Target: glutaredoxin-1 from Babesia: METAEISAWINDHLAKSKVVVFSRSTCPYCVKASGILMGEAPSDVTIVDLDDNPNRPAIMEYFRETTGAATVPRVFIGGKFYGDCSKTVSTLQSGELRKALQNAGCHLK

Starting nanobody, numbered sequentially along the chain: QVQLVESGGGSVQAGGSLRLSCAASGSISSFKAIGWFRQAPGKEREGVAALSIRFGNTYYADSVKGRFTVSLDNAKNTVYLQMNSLKPEDTALYYCAADATYDFPSLFPSAYDYWGQGTQVTVSA

Structure prediction before any mutation:
């Protein structure tokens, strides 16, 4: 799949939900980040599972180029790259996560 | 320091066309993503179109698909919004927005750090 098609696929997901987590089900960091985000804004979170996606290597390379790392989770809030699990945890603790979710128009629990 | 300036707005009858321009005071290629937004009186600002600077892929709100086209002219340092088959519902203040950090063109206003002042489009029945 061409890079432009990968970009379109990713951005189509980002257009549908205020919070999008690109994830693998076996990744403990993905489970942790997803759990935090679902706990804060359950109705606004979509988890995009990459487990059986044949384009996963190309998707992860796109994330390396555009976000700086070919790792999961890739967390997006309000259409903007937010971070990984570490960012999600640290900003939950500081209160900055809730502010970012509010700014994106999320319904906070 | 970098400013975005919209132009090309005006009044037109339904079915008409307008071409909006978004000029950057610096290099527009220093941005990663560009979006067009609009706000009608009493309504929230909504995404209309978005463009990836690097890849050129484009995204449109369902309400404008097939009628509006966003494009980039690097040589003129300008992004355009071609608006065809205009309807009274398209009446709004139109904004150009840009993000310098991430190449994720978005119809959500929260994705953009740089904003123009807007140009008015009025479509009469």
């Amino acid at each position: 799949m061409e890079t432009a098609e990968i970009s379109a696929w990713i951005n189509d997901h980002l257009a549908k939900s205020k919070v999008v987590v690109f994830s693998r089900s076996t990744c403990p960091y993905c489970v942790k980040a997803s759990g935090i985000l679902m706990g804060e804004a359950p109705s606004d979170v979509t988890i995009v599972d990459l487990d059986d996606n044949p384009n996963r290597p190309a998707i992860m390379e796109y994330f390396r180029e555009t976000t700086g790392a070919a790792t999961v989770p890739r967390v997006f809030i309000g259409g903007k790259f937010y971070g990984d699990c570490s960012k999600t945890v640290s900003t939950l603790q500081s209160g900055e996560l809730r502010k970012a979710l509010q700014n994106a128009g999320c319904h906070l629990k | 320091q970098v400013q975005l300036v919209e132009s090309g707005g005006g009044s037109v009858q339904a079915g008409g066309s307008l071409r909006l321009s978004c000029a950057a005071s610096g290099s527009i290629s220093s941005f990663k993503a560009i979006g067009w937004f609009r706000q009608a009186p009493g309504k929230e600002r909504e995404g209309v179109a978005a463009l990836s600077i690097r890849f050129g892929n484009t995204y449109y709100a369902d309400s404008v698909k097939g009628r509006f086209t966003v494009s980039l002219d690097n040589a003129k340092n300008t992004v355009y919004l071609q608006m065809n088959s205009l309807k009274p519902e398209d009446t709004a203040l139109y904004y150009c927005a840009a993000d310098a950090t991430y190449d994720f063109p978005s119809l959500f206003p929260s994705a953009y750090d740089y904003w123009g002042q807007g140009t008015q489009v009025t479509v009469s029945a």

All structures and changes in binding described here are a model's predictions, not laboratory measurements.

## Variant 1

Q: What does F108W, in the binder's CDR3 loop, do?

A: F108W makes binding more likely, by the model. Phe108 rests against target Ala15, Lys18 and Gly78. Trp108 touches Ser17, Lys18, Gly78 and Gly79 and hydrogen-bonds to the Leu14 backbone, so its larger ring and added donor probably help. Binder Tyr59 also gains a hydrogen bond to target Asp12, and binder Ala111 meets target Lys80. This variant becomes the parent for further mutations.

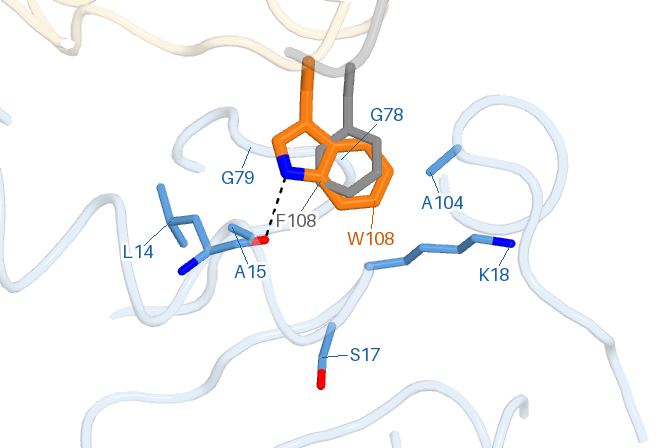
F108W near target Leu14, Lys18 and Gly78, with the old side chain gray, the new one orange and target residues blue. The close-ups each come from a single predicted structure, whose polar contacts are dashed; the text follows the consensus of the predictions, so the two can differ.

## Variant 2

Q: How does D113Q, in CDR3, fare?

A: The model finds D113Q less likely to bind than the parent, which is kept. Asp113 forms a salt bridge with target Lys80. The variant cannot be placed reliably, but losing that charge pairing is a plausible cause.

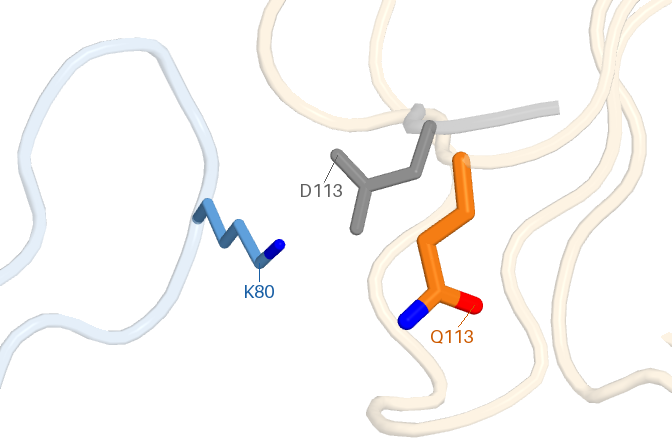
D113Q beside target Lys80.

## Variant 3

Q: What follows from F104M/S110L, both in CDR3?

A: F104M/S110L is predicted less likely to bind and is dropped. Phe104 sits in a largely hydrophobic target pocket of Ile10, Tyr62, Phe63, Thr66, Thr67 and Phe76, while binder Ser110 hydrogen-bonds to the backbone of target Gly78. No dependable structure emerges, and neither mutation can be blamed alone.

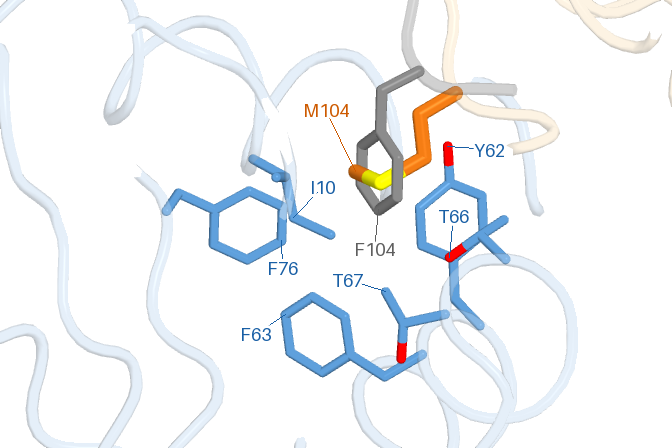
F104M among target Ile10, Tyr62 and Phe76.

## Variant 4

Q: What about F104I by itself?

A: F104I lowers the modelled likelihood of binding, so the parent stays. Of the target pocket, isoleucine reaches only Thr66 and Phe76, suggesting that it fills the space less fully than phenylalanine.

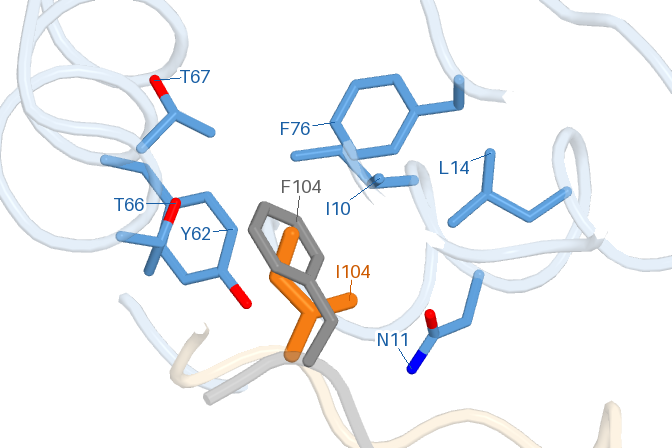
F104I near target Tyr62, Thr66 and Phe76.

## Variant 5

Q: How does F104Y compare with the parent?

A: F104Y is far less likely to bind, by the model, and is discarded. Its contacts are uncertain, but tyrosine adds only a hydroxyl, which may be too bulky or too polar for the pocket.

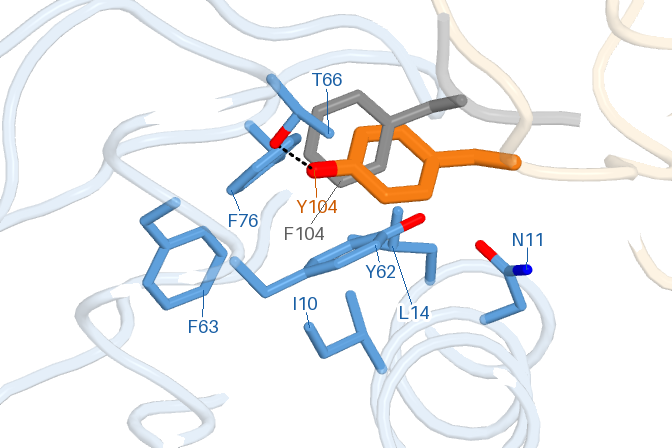
F104Y among target Ile10, Phe63 and Phe76.

## Variant 6

Q: What is the effect of S110N?

A: With S110N, predicted binding becomes less likely, and serine is retained. Asn110 touches target Gly78 and Ala104 but lacks serine's hydrogen bond to the Gly78 backbone. A new bond from the binder's Asp103 backbone to target Tyr62 apparently does not compensate.

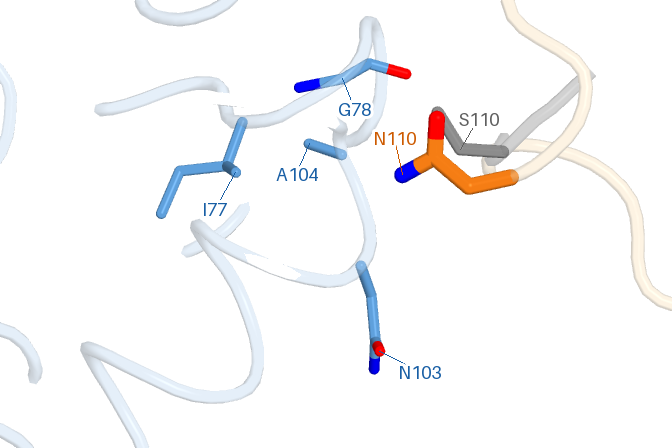
S110N beside target Gly78 and Ala104.

## Variant 7

Q: What happens with F55Y/F104Q, spanning CDR2 and CDR3?

A: The model rates F55Y/F104Q far less likely to bind, leaving the parent in place. Phe55 lies against target Thr3, Tyr62 and Thr66, but the variant yields no trustworthy arrangement to compare. Polar glutamine may suit the hydrophobic pocket poorly, though the two effects cannot be separated.

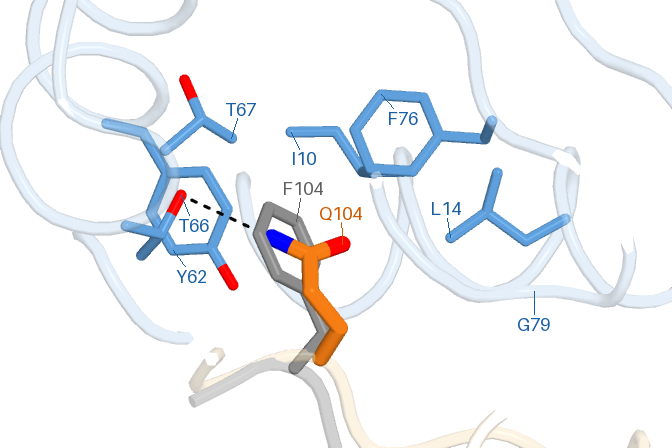
F104Q near target Ile10, Tyr62 and Phe76.

## Variant 8

Q: How does the CDR3 pair T101E/F104I do?

A: T101E/F104I is more likely to bind, by the model, and becomes the parent. Thr101 has no stable target contact, whereas Glu101 forms a salt bridge with target Lys80. Ile104 keeps only target Tyr62, Thr66 and Phe76, and binder Asn57 loses its hydrogen bond to target Ser7. Since F104I alone hurt the same parent, the gain points to T101E, probably through its charge.

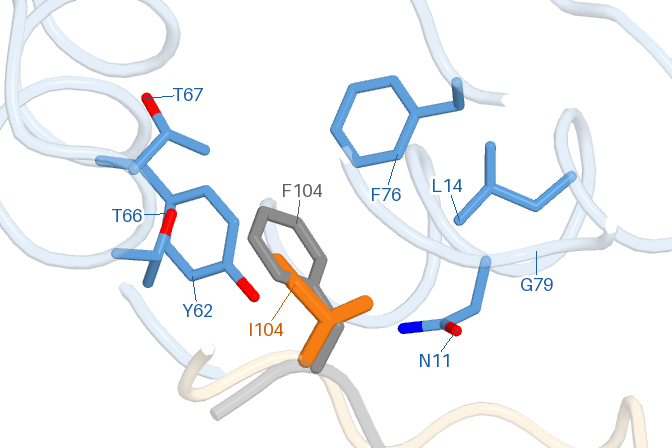
F104I among target Tyr62, Thr66 and Phe76.

## Variant 9

Q: What does Y59H, in CDR2, change?

A: Y59H makes binding far less likely in the model and is not kept. Tyr59 lies along target Ala8, Asn11 and Asp12, hydrogen-bonding to Asp12. The shorter histidine may not reach that partner, although the variant's placement is too uncertain to tell.

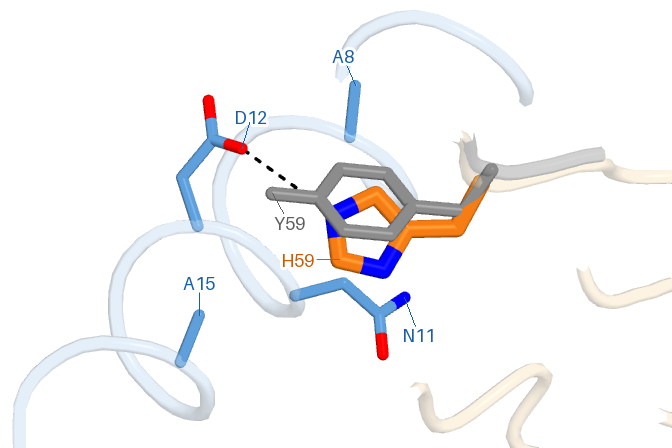
Y59H beside target Ala8, Asn11 and Asp12.

## Variant 10

Q: And P105Y, in CDR3?

A: For P105Y, the predicted likelihood of binding falls steeply, so proline stays. Pro105 only grazes target Ser7, Asn11 and Tyr62, and the variant gives no reliable complex. Proline may shape the loop, or tyrosine may lack room.

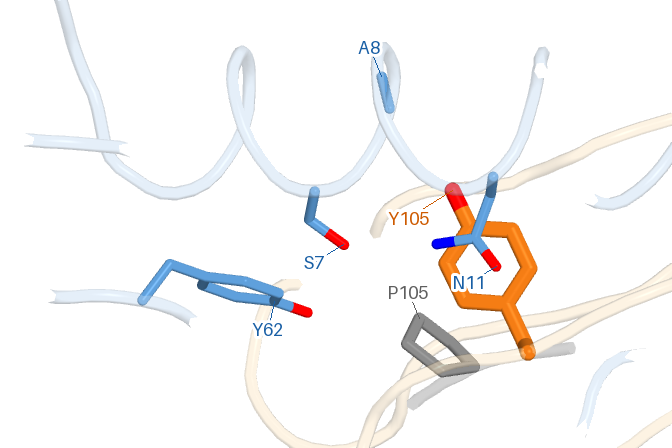
P105Y near target Ser7, Asn11 and Tyr62.

## Variant 11

Q: What comes of A33V, in CDR1?

A: A33V is predicted more likely to bind and becomes the parent. Neither alanine nor valine touches the target consistently, so direct contacts do not explain this. Elsewhere, binder Asp103 gains a backbone-to-backbone hydrogen bond with target Thr66, while binder Phe55 and Trp108 lose contact with target Thr66 and Ala15, respectively. Valine may shift how the loops sit.

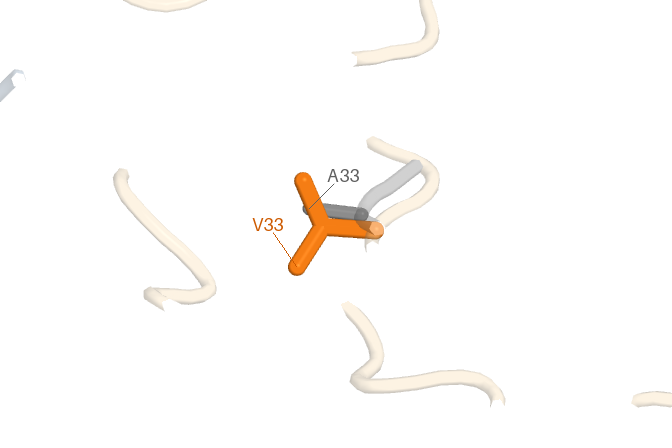
A33V, with no target residue close enough to draw.

## Variant 12

Q: How does the binder respond to D99I, in CDR3?

A: D99I leaves it far less likely to bind, by the model, and is rejected. Asp99 forms a salt bridge with target Lys80, whereas isoleucine makes no lasting contact. Binder Glu101 also loses its bridge to that lysine, and binder Tyr102 leaves target Thr67, suggesting that the aspartate helps organize this part of the loop.

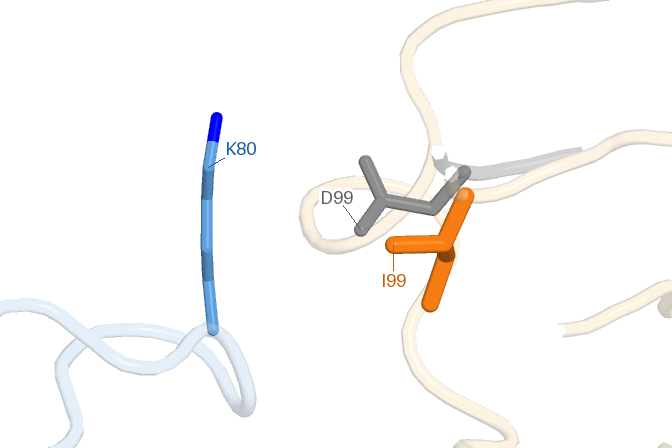
D99I beside target Lys80.

## Variant 13

Q: What is the result of N57R/Y59V, both in CDR2?

A: The model judges N57R/Y59V far less likely to bind, and the parent stands. Arg57 trades asparagine's hydrogen bond to target Ser7 for a salt bridge with target Glu65, but binder Arg54 loses its own bridge there. Val59 merely brushes target Asn11, giving up tyrosine's packing and its bond to Asp12. Either mutation could be responsible.

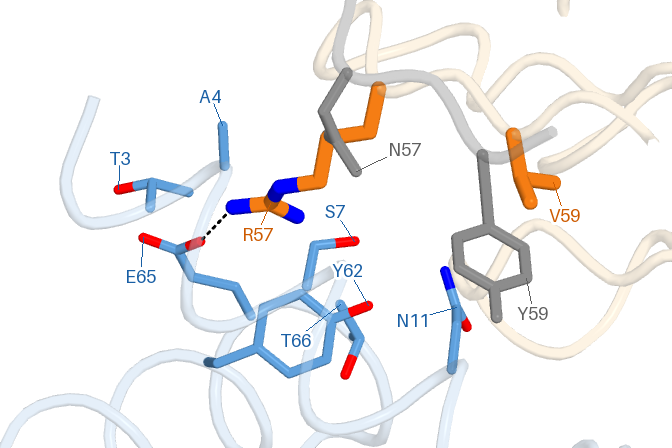
N57R/Y59V near target Ser7, Asn11, Tyr62 and Glu65.

## Variant 14

Q: Where does S110H lead?

A: S110H reduces the predicted chance of binding and is set aside. His110 touches target Ala104 but, like asparagine, loses the hydrogen bond to target Gly78. Serine's short reach seems better matched to that backbone.

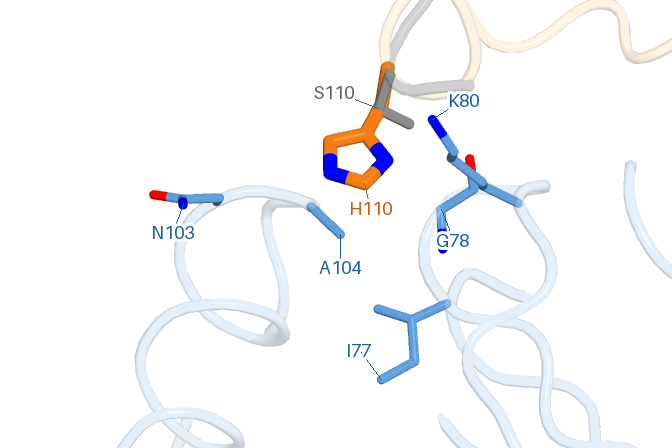
S110H beside target Gly78 and Ala104.

## Variant 15

Q: How does I104F/W108Y turn out?

A: By the model, I104F/W108Y is far less likely to bind, so it is not adopted. Phe104 regains target Ile10, Phe63 and Thr67. Tyr108 hydrogen-bonds to the backbones of target Leu14 and Ala15 but loses tryptophan's contact with Lys18. These contacts do not readily explain so large a drop, and neither mutation is tested alone on this parent.

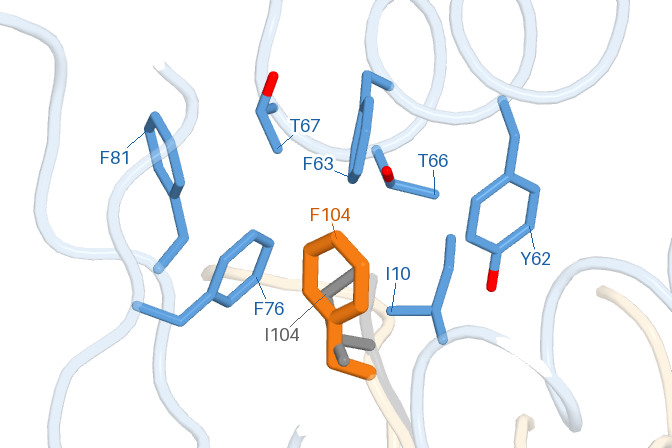
I104F among target Ile10, Tyr62, Phe63 and Phe76.

## Variant 16

Q: What does Y59F do?

A: Y59F is predicted far less likely to bind and is not carried forward. Phe59 still lies against target Ala8, Asn11 and Asp12 but cannot hydrogen-bond to Asp12. Only the hydroxyl is removed, which suggests that this bond matters greatly.

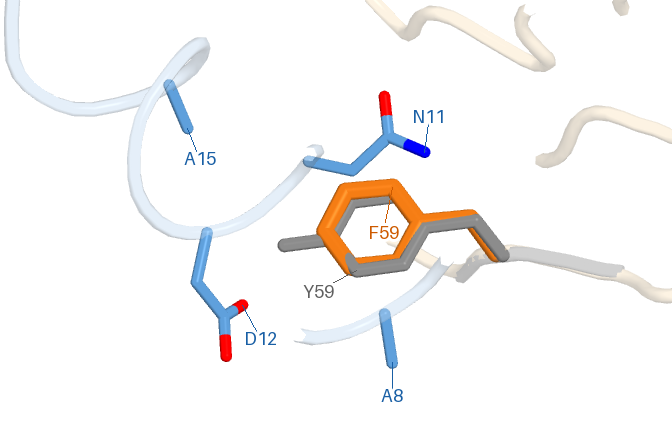
Y59F beside target Ala8, Asn11 and Asp12.

## The resulting design

The best design carries A33V/T101E/F104I/F108W and is, by the model, far more likely to bind than the starting nanobody.

Its sequence: QVQLVESGGGSVQAGGSLRLSCAASGSISSFKVIGWFRQAPGKEREGVAALSIRFGNTYYADSVKGRFTVSLDNAKNTVYLQMNSLKPEDTALYYCAADAEYDIPSLWPSAYDYWGQGTQVTVSA

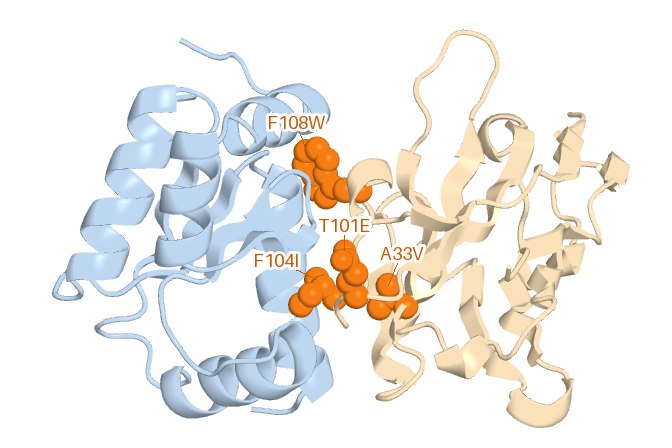
The whole final complex, with the target pale blue, the binder pale orange and the side chains that differ from the start as orange spheres.

## What this target wants

The predictions favor acidic side chains at binder positions 99, 101 and 113, surrounding target Lys80. They also favor well-placed hydrogen-bond donors: binder Tyr59 for target Asp12, binder Trp108 for the target's Leu14 backbone, and the small binder Ser110 for its Gly78 backbone. Binder position 104 calls for a hydrophobic side chain against target Tyr62 and Phe76. Isoleucine serves in the best design, although phenylalanine does better in the only direct comparison. Away from the contact surface, valine is preferred to alanine at binder position 33.

The predictions argue against removing the charge of binder Asp99 or Asp113, losing the Tyr59 hydroxyl, enlarging Ser110, adding a polar group at position 104, or replacing Pro105 with tyrosine.